A phenylalanine on a loop of the target, surrounded by antibody heavy-chain side chains, is the landmark of this binding site. The target is a carboxypeptidase regulatory-like domain-containing protein from Planctomycetaceae, and the binder is an antibody Fv. Every structure and every effect on binding described here comes from computation, with nothing measured by experiment.

Target sequence: MIHTLRCTILLTVTSLLAGCGSGDSVQLYQYSGTVTFEGQPVVYGQVEFLPDVEKGNDGPRGVAEIIDGKYDTSANGGRGFIGGAAILKITALKQRPPEVADETQEVPPVESICVAFPMEMSLEEKSTTIDLKIPVEADGYNGFKAQASSSRDP

Starting antibody: VH: QVQLQQSGAEVKKPGESLKISCEASGYTSTDLFIGWVRQMPGKGLEWMGIILPEDSATRYSPPFQGQVTITADRSITTAYLEWSSLKASDTAMYYCARAEYYLGIDFMDPWGQGTLVTVSS VL: DIQMTQSPDSLAVSLGERATINCESSQTLYMVLVKRNRLAWYQQKPGQPPKLLISWAKRRESGVPDRFSGSGSGTSFTLTISSLQAEDVAVYYCQQDYDGLWTFGQGTRLEIK

Folding the sequences together gives this model.
Amino acid sequence: MIHTLRCTILLTVTSLLAGCGSGDSVQLYQYSGTVTFEGQPVVYGQVEFLPDVEKGNDGPRGVAEIIDGKYDTSANGGRGFIGGAAILKITALKQRPPEVADETQEVPPVESICVAFPMEMSLEEKSTTIDLKIPVEADGYNGFKAQASSSRDP
Amino acid sequence: QVQLQQSGAEVKKPGESLKISCEASGYTSTDLFIGWVRQMPGKGLEWMGIILPEDSATRYSPPFQGQVTITADRSITTAYLEWSSLKASDTAMYYCARAEYYLGIDFMDPWGQGTLVTVSS
Amino acid sequence: DIQMTQSPDSLAVSLGERATINCESSQTLYMVLVKRNRLAWYQQKPGQPPKLLISWAKRRESGVPDRFSGSGSGTSFTLTISSLQAEDVAVYYCQQDYDGLWTFGQGTRLEIK
Repeated sequence: MIHTLRCTILLTVTSLLAGCGSGDSVQLYQYSGTVTFEGQPVVYGQVEFLPDVEKGNDGPRGVAEIIDGKYDTSANGGRGFIGGAAILKITALKQRPPEVADETQEVPPVESICVAFPMEMSLEEKSTTIDLKIPVEADGYNGFKAQASSSRDP
Repeated sequence: QVQLQQSGAEVKKPGESLKISCEASGYTSTDLFIGWVRQMPGKGLEWMGIILPEDSATRYSPPFQGQVTITADRSITTAYLEWSSLKASDTAMYYCARAEYYLGIDFMDPWGQGTLVTVSS
Repeated sequence: DIQMTQSPDSLAVSLGERATINCESSQTLYMVLVKRNRLAWYQQKPGQPPKLLISWAKRRESGVPDRFSGSGSGTSFTLTISSLQAEDVAVYYCQQDYDGLWTFGQGTRLEIK
């Protein structure tokens, strides 16, 4: 019942949001769903939505926080996306960072599952629910040292 | 506290090769990244690329890909910037700088003292 | 590729007066994950290497005088020197590290009027 109600609410809250568009107004769609790693909900993180320029897509980036295994680009602090060919970049943390009072303070230390792990996909050009499963090979990916995350001497 | 010591100034002719160095000391983290930044005379800062000396993983800024080679010697925690054939347009100040890792490669602090490279006939 | 544009290219400000330097990015630098902007300000005095002043758009680094402050969010950022001192004559650079491919603004030269 709670899952059904939340899915219905998410599907019925489809509105055009002016995200990080520049120049002409662009239509942004809202994406939501679950994020899991090895069958467990990701405690905290973010999903970025990048247009795949190598496949001819173009436009502003989308973003959503991952909170208790769920993300929603329409939630506070999020931005929708234009749809089409995309590269999703997933950052998944092992625990929520401590709250900080303001931006002038030091950023807290964090421990991650992965940082900016890329997943290619084609997104529908409408508001949609998409569940994300982070593959095991993403463990330790840090956006720079992909081979260090595999932990094997090649 | 991390310190970066760069090799001394160089005066070269076009067509010559060159390898300049940046030695890091006083660090405690294995995620010590060393970046290279060019500053042409009277111009701004240009990021050239970055290396993790521990495993020699490198990334280049697109304009510098294939124009220079960034390498490291893990045993002495030293990064190198190398040209196979210098041009007069390579005349510049070259800085190295340390970057930390925090959900990506973070800001540059500290910076080396700079290596002035002069290429003239 | 995230482009960084500073304004003005140069400015002259009287001692004790307020200096303001602006930086614009072609895309947002706000990182939802940490609720911070991945933007830094550097000071380069004549004949010296750059020095990191401000990280995360607003965080003053250790040893930096409190007359320096950073503000802004998203695509628009400002460095403010509340009361200009003679030793503040320098070129100031903004820099983004959001995309893993760092870019600097073109620099702003600050002089005493």

Numbering runs sequentially along each chain, without a standard antibody scheme. The landmark is target F144, met by heavy-chain F33, I50, A57, R59 and I105. The heavy-chain CDR-H3 loop also rests on a nonpolar stretch at target V107, P108 and V110, while the light-chain CDR-L1 loop lies across the strands around target Q46. Each trial mutates the template, meaning the best design so far, and is compared with it.

## Trial 1: Leucine to alanine in CDR-L1

Q: What does light-chain L33A do?

A: It is predicted to boost binding, and it enters the template. The leucine spreads over target Y44, G45, Q46, T91 and L93. Alanine touches only G45 and Q46, but its backbone now hydrogen bonds to Q46, as does that of light-chain V32. The smaller side chain probably lets the loop settle against the strand, where main-chain bonds repay the lost surface.

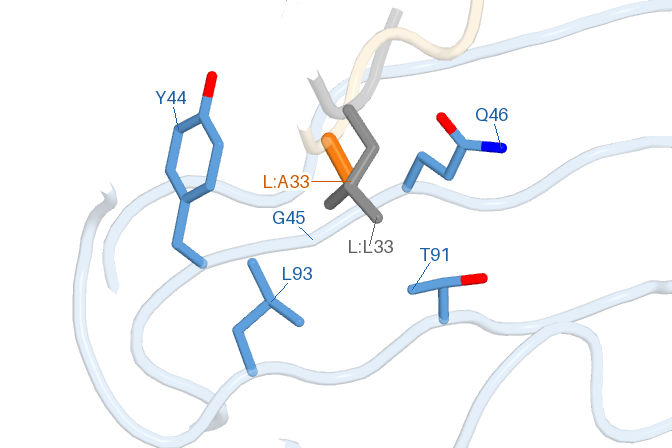
Light-chain L33A is shown by target Y44, Q46 and L93, with the old side chain gray, the new one orange and target residues blue. Here and below, any dashes link polar atoms that lie close in one sampled model; a bond that most other predictions lack is treated as absent in the text.

## Trial 2: Proline in CDR-H3

Q: How does heavy-chain I105P fare?

A: Predicted binding is essentially unchanged, so the template stays. Proline rests against target F144 as isoleucine does, suggesting that either nonpolar shape serves. Elsewhere, heavy-chain L103 gains contact with target V115, while light-chain R36 loses a hydrogen bond to the backbone of target Q105.

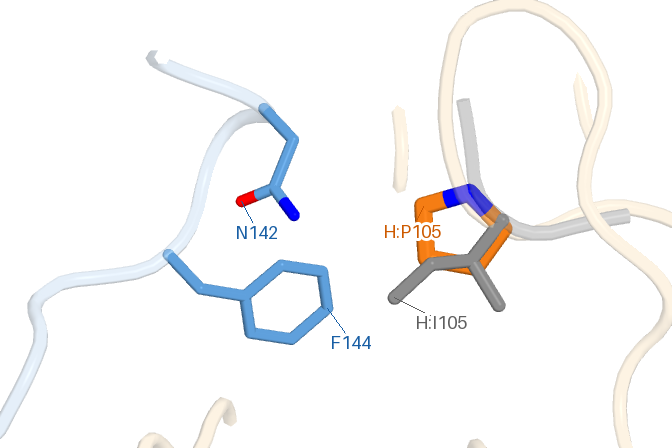
Heavy-chain I105P is shown with target N142 and F144.

## Trial 3: Glycine in CDR-H2

Q: What happens with heavy-chain A57G?

A: It is expected to neither help nor hurt, and is set aside. The alanine methyl group leans on target F144, whereas glycine only grazes the ring. That small contact appears dispensable.

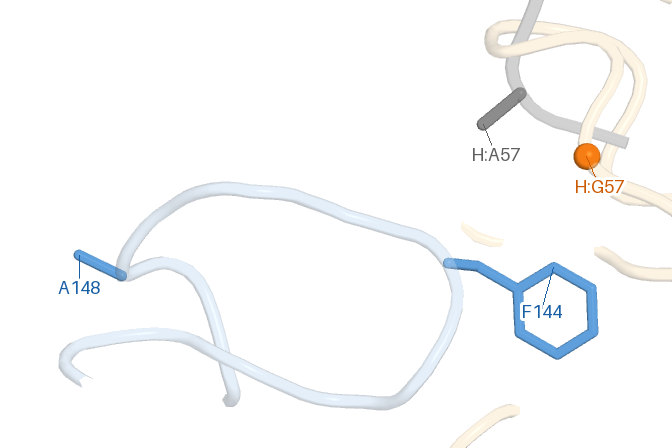
Heavy-chain A57G is shown with target F144 and A148.

## Trial 4: CDR-H2, CDR-H3 and CDR-L3

Q: What comes of heavy-chain A57G + heavy-chain Y102F + light-chain G100N?

A: This design is predicted to bind more tightly and becomes the template. Heavy-chain Y102 touches target V107 and P108 and hydrogen bonds to the V107 backbone. Phenylalanine gives up that bond but extends its contact to P109 and V110, a natural match for a ring with no hydroxyl.

Light-chain N100 hydrogen bonds to the backbone of target N142, where glycine has no lasting contact, and heavy-chain G57 just brushes target F144 and K145. Light-chain R59 gains a salt bridge to target E106, although light-chain D99 now sits near the like-charged target E48. Since A57G alone is neutral, the other two mutations are the likelier contributors, but neither is isolated.

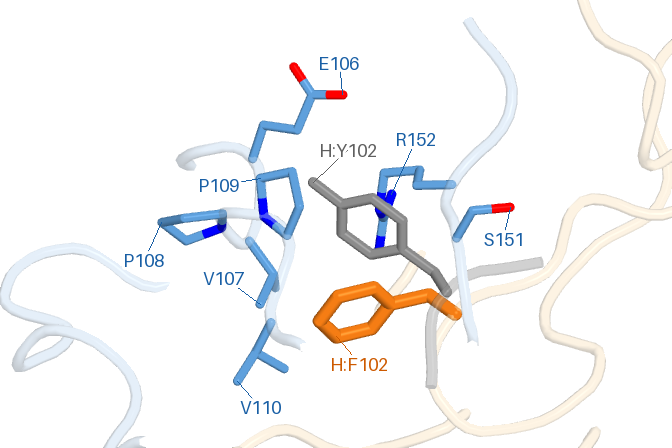
Heavy-chain Y102F is shown with target V107, P108, P109 and V110.

## Trial 5: A glutamate and two threonines

Q: What is the effect of heavy-chain D55E + R59T + Y101T?

A: Predicted binding is reduced, and the template stands. Heavy-chain T59 still meets target F144 but lacks the arginine's hydrogen bond to the backbone of target G143. Heavy-chain T101 loses the tyrosine's contact and hydrogen bond with target N142, and heavy-chain E55 loses a faint touch on target K145 and Q147.

The pose shifts: light-chain N100 gains a bond to target G143, but heavy-chain F33 and L103 leave target F144 and V110, respectively. Threonine may be too short at these positions, though the blame cannot be divided among the mutations.

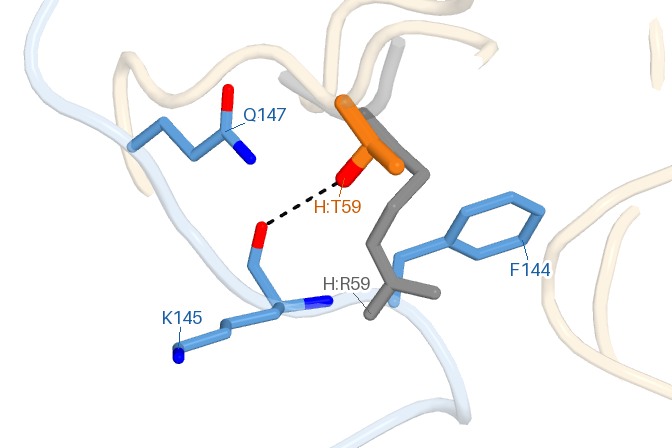
Heavy-chain R59T is shown with target F144, K145 and Q147, with the old binder laid onto the new pose.

## Trial 6: Tyrosine, methionine and alanine

Q: How about heavy-chain L52Y + R98M + L103A?

A: The combination is predicted to diminish binding greatly and is dropped. Heavy-chain L103 nestles against target L93 and V110, while alanine only skims target V115. Heavy-chain F102 also loses V110, and light-chain K35 loses its salt bridge to target E65.

Heavy-chain Y52 hardly reaches target Q147, and heavy-chain position 98 has no stable target contact in either form. Uncovering the hydrophobic patch is a plausible cause, but R98M could also disturb the base of CDR-H3.

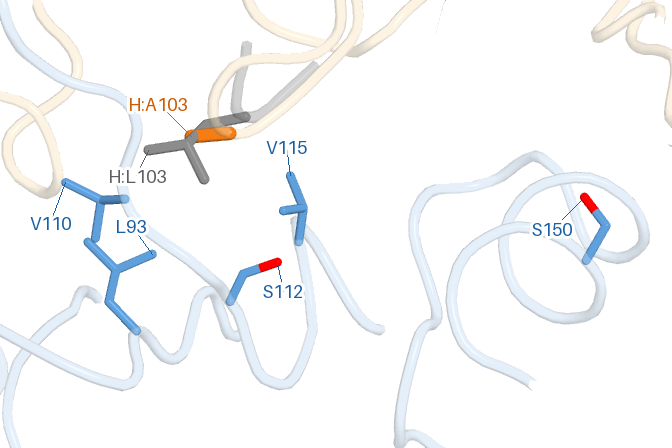
Heavy-chain L103A is shown with target L93, V110 and V115.

## Trial 7: Glutamine in CDR-H3

Q: What does heavy-chain F102Q do?

A: It is expected to hurt, so phenylalanine stays. Glutamine hydrogen bonds to the backbones of target V107 and P108, but of the ring's nonpolar contacts from V107 through V110, it keeps only V107. Heavy-chain L103 loses target V110 too. On this valine- and proline-rich loop, hydrophobic coverage seems worth more than hydrogen bonds, which must compete with water.

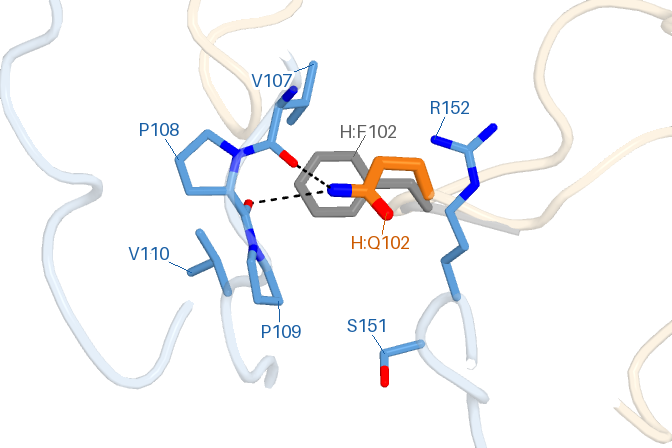
Heavy-chain F102Q is shown with target V107, P108, P109 and V110.

## Trial 8: Glutamate in CDR-L3

Q: What follows from light-chain N100E?

A: Predicted binding is about the same, and the template keeps asparagine. A hydrogen bond to the backbone of target N142 gives way to a salt bridge with target K89. The two polar interactions appear to be a roughly even trade.

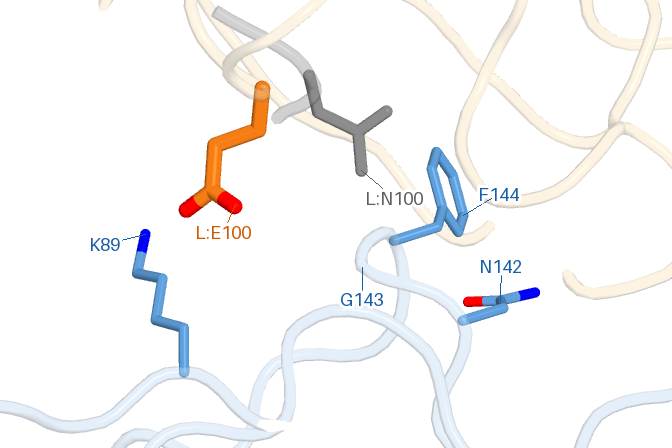
Light-chain N100E is shown with target K89 and N142.

## Trial 9: Lysine, isoleucine and histidine

Q: How does heavy-chain R59K + heavy-chain L103I + light-chain M31H fare?

A: It is predicted to bind more weakly and is not kept. Heavy-chain K59 retains target F144 but loses the bond to the G143 backbone. Heavy-chain I103 retains target L93 but loses V110, and heavy-chain F102 comes away from target P108 and V110.

Light-chain H31 meets target Q46 and T91 more fully than methionine does. Light-chain Y98 and R36 gain hydrogen bonds, yet light-chain A33 loses its backbone bond to target Q46. The losses apparently outweigh the gains, with no single mutation identifiable as the cause.

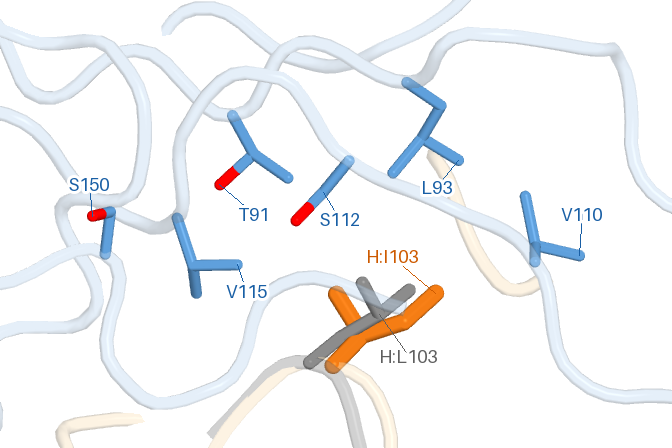
Heavy-chain L103I is shown with target T91, L93 and V110.

## Trial 10: CDR-H1 and CDR-L1

Q: What happens with heavy-chain D31K + light-chain V32I + light-chain V34I?

A: Predicted binding is improved, and all three join the template. Light-chain I32 preserves the valine's backbone bond to target Q46 and contact with E65, and now also presses against Q46 and G77. Light-chain I34 begins to graze target V107, while heavy-chain position 31 stays out of contact.

The pose shifts, and heavy-chain F102 loses target V110. A fuller fit at light-chain position 32 may explain the gain, but that mutation is not tested alone.

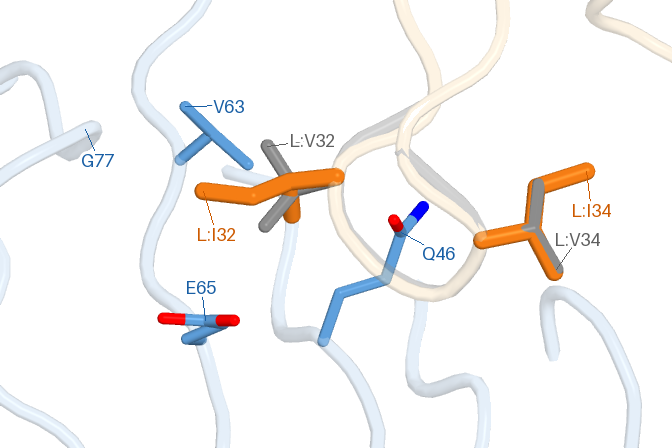
Light-chain V32I + V34I is shown with target Q46, V63, E65 and G77.

## Trial 11: CDR-L1 and CDR-L2

Q: What is the effect of light-chain Q27E + K35R + W56Y?

A: Predicted binding is effectively unchanged, and none is adopted. Light-chain E27 lies against target R61 as glutamine does, without forming a salt bridge. Light-chain R35 exchanges the lysine's bonds to target Y44 and E65 for a hydrogen bond to the P97 backbone and a salt bridge to E99, near the like-charged target R96.

Light-chain Y56 keeps target V107 but loses E106. Other contacts rearrange, with heavy-chain F102 regaining target V110 and light-chain I32 trading its packing against target Q46 and G77 for V63. The changes seem to cancel.

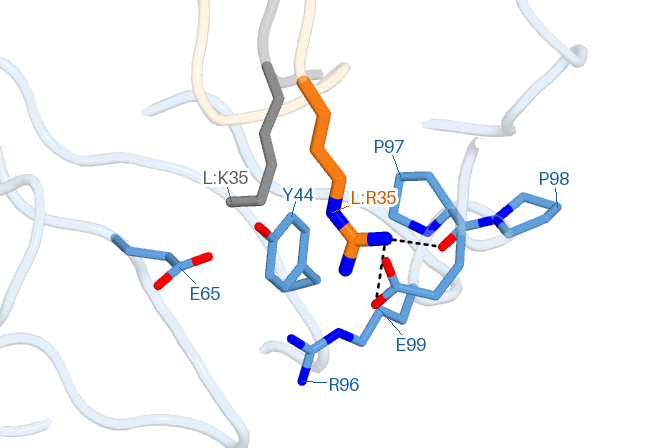
Light-chain K35R is shown with target Y44, E65, R96, P97 and E99.

## Trial 12: Histidine in CDR-L1

Q: What does light-chain I32H do?

A: It is predicted to diminish binding, so isoleucine remains. Histidine keeps the interactions with target Q46, E65 and G77, adding contact with V63 and a hydrogen bond to the G77 backbone. These contacts do not explain the decline. One possibility is the cost of stripping water from a polar ring.

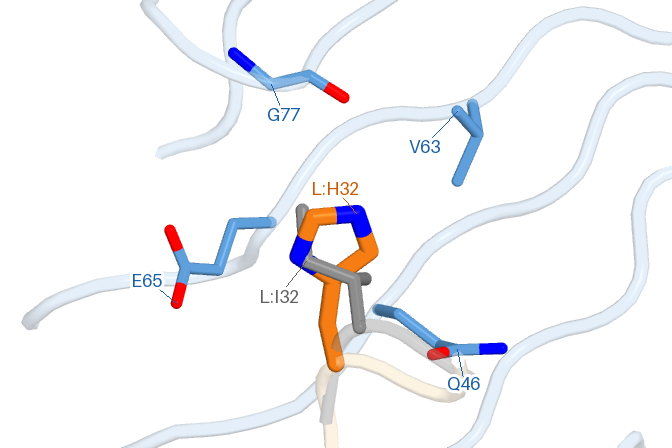
Light-chain I32H is shown with target Q46, V63, E65 and G77.

## Trial 13: CDR-H2 and CDR-L3

Q: What comes of heavy-chain L52K + light-chain D97Y + light-chain L101T?

A: Together they are expected to help, and they pass into the template. None of these positions holds a steady target contact before or after. Elsewhere, heavy-chain Y101 gains a hydrogen bond to the backbone of target N142, and heavy-chain F102 trades target P108 for V110. The benefit is presumably indirect, perhaps through loop shape, and its source is unresolved.

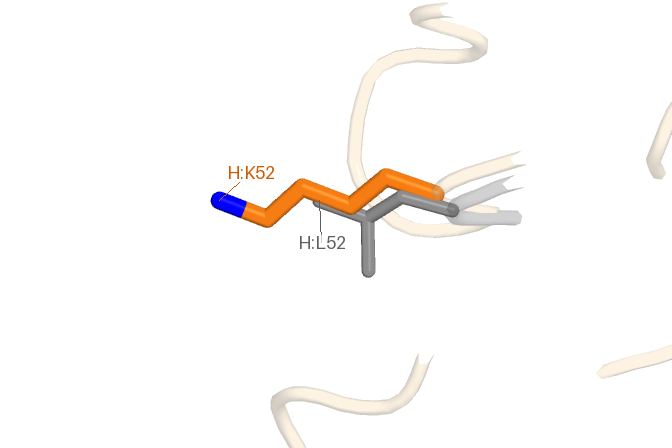
Heavy-chain L52K is shown, with no target residue near enough to draw.

## Trial 14: Tryptophan, asparagine and arginine

Q: How about heavy-chain L103W + light-chain M31N + light-chain Y98R?

A: Predicted binding is sharply reduced, and the template holds. Heavy-chain W103 keeps target L93 but reaches P97 and V107 in place of V110. Heavy-chain F102 also loses V110, and heavy-chain Y101 lets go of target N142.

Light-chain N31 has only a glancing hold on target Q46, which methionine lies against. Light-chain R98 replaces the tyrosine's contact and hydrogen bond with target E48 by a salt bridge, but approaches the positive target R61. Excess bulk and charge repulsion may both contribute, despite new light-chain contacts with target V63 and Y44.

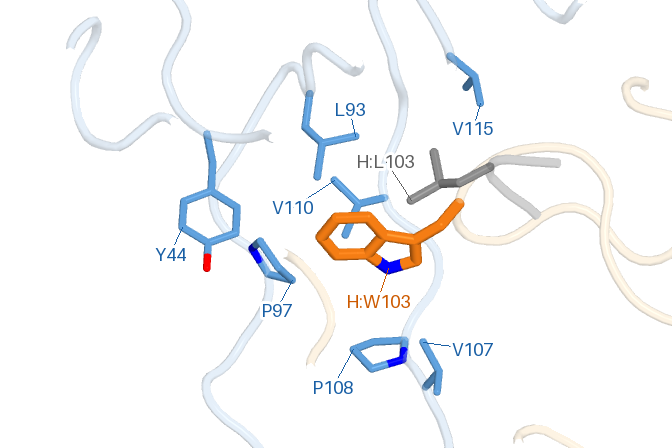
Heavy-chain L103W is shown with target L93, P97, V107 and V110.

## The resulting design

The best design is the template from trial 13, predicted to bind far more tightly than the start, with a confidently modelled interface. It carries heavy-chain D31K + L52K + A57G + Y102F and light-chain V32I + L33A + V34I + D97Y + G100N + L101T.

Final antibody: VH: QVQLQQSGAEVKKPGESLKISCEASGYTSTKLFIGWVRQMPGKGLEWMGIIKPEDSGTRYSPPFQGQVTITADRSITTAYLEWSSLKASDTAMYYCARAEYFLGIDFMDPWGQGTLVTVSS VL: DIQMTQSPDSLAVSLGERATINCESSQTLYMIAIKRNRLAWYQQKPGQPPKLLISWAKRRESGVPDRFSGSGSGTSFTLTISSLQAEDVAVYYCQQYYDNTWTFGQGTRLEIK

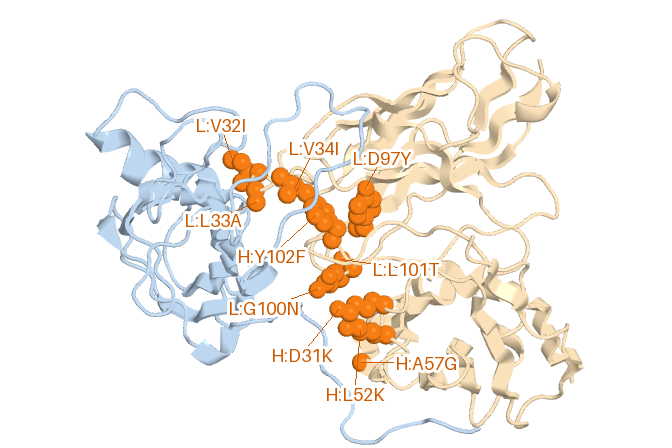
The whole final complex is shown with the target pale blue, the binder pale orange and side chains that differ from the start as orange spheres.

## What this target wants

The predictions favor hydrophobic cover for target L93 and the V107 to V110 loop, with phenylalanine at heavy-chain 102 and leucine at heavy-chain 103. Around target F144, they favor keeping heavy-chain F33, I50 and R59, with isoleucine or proline at 105, and heavy-chain Y101 to reach target N142.

Along the strand at target Q46, they favor a small alanine at light-chain 33 and an aliphatic isoleucine at light-chain 32, both bonding through their backbones. Polar partners complete the modelled interface: light-chain K35, K58, R59, Y98 and D99 meet target E65, E103, E106, E48 and R61, respectively, and light-chain 100 accepts asparagine or glutamate.

Single mutations argue against glutamine at heavy-chain 102 and histidine at light-chain 32, even though both add hydrogen bonds. Less certainly, because the evidence comes from combinations, the predictions discourage reshaping heavy-chain L103, shortening heavy-chain R59 or Y101, and placing a positive charge at light-chain 98 beside target R61.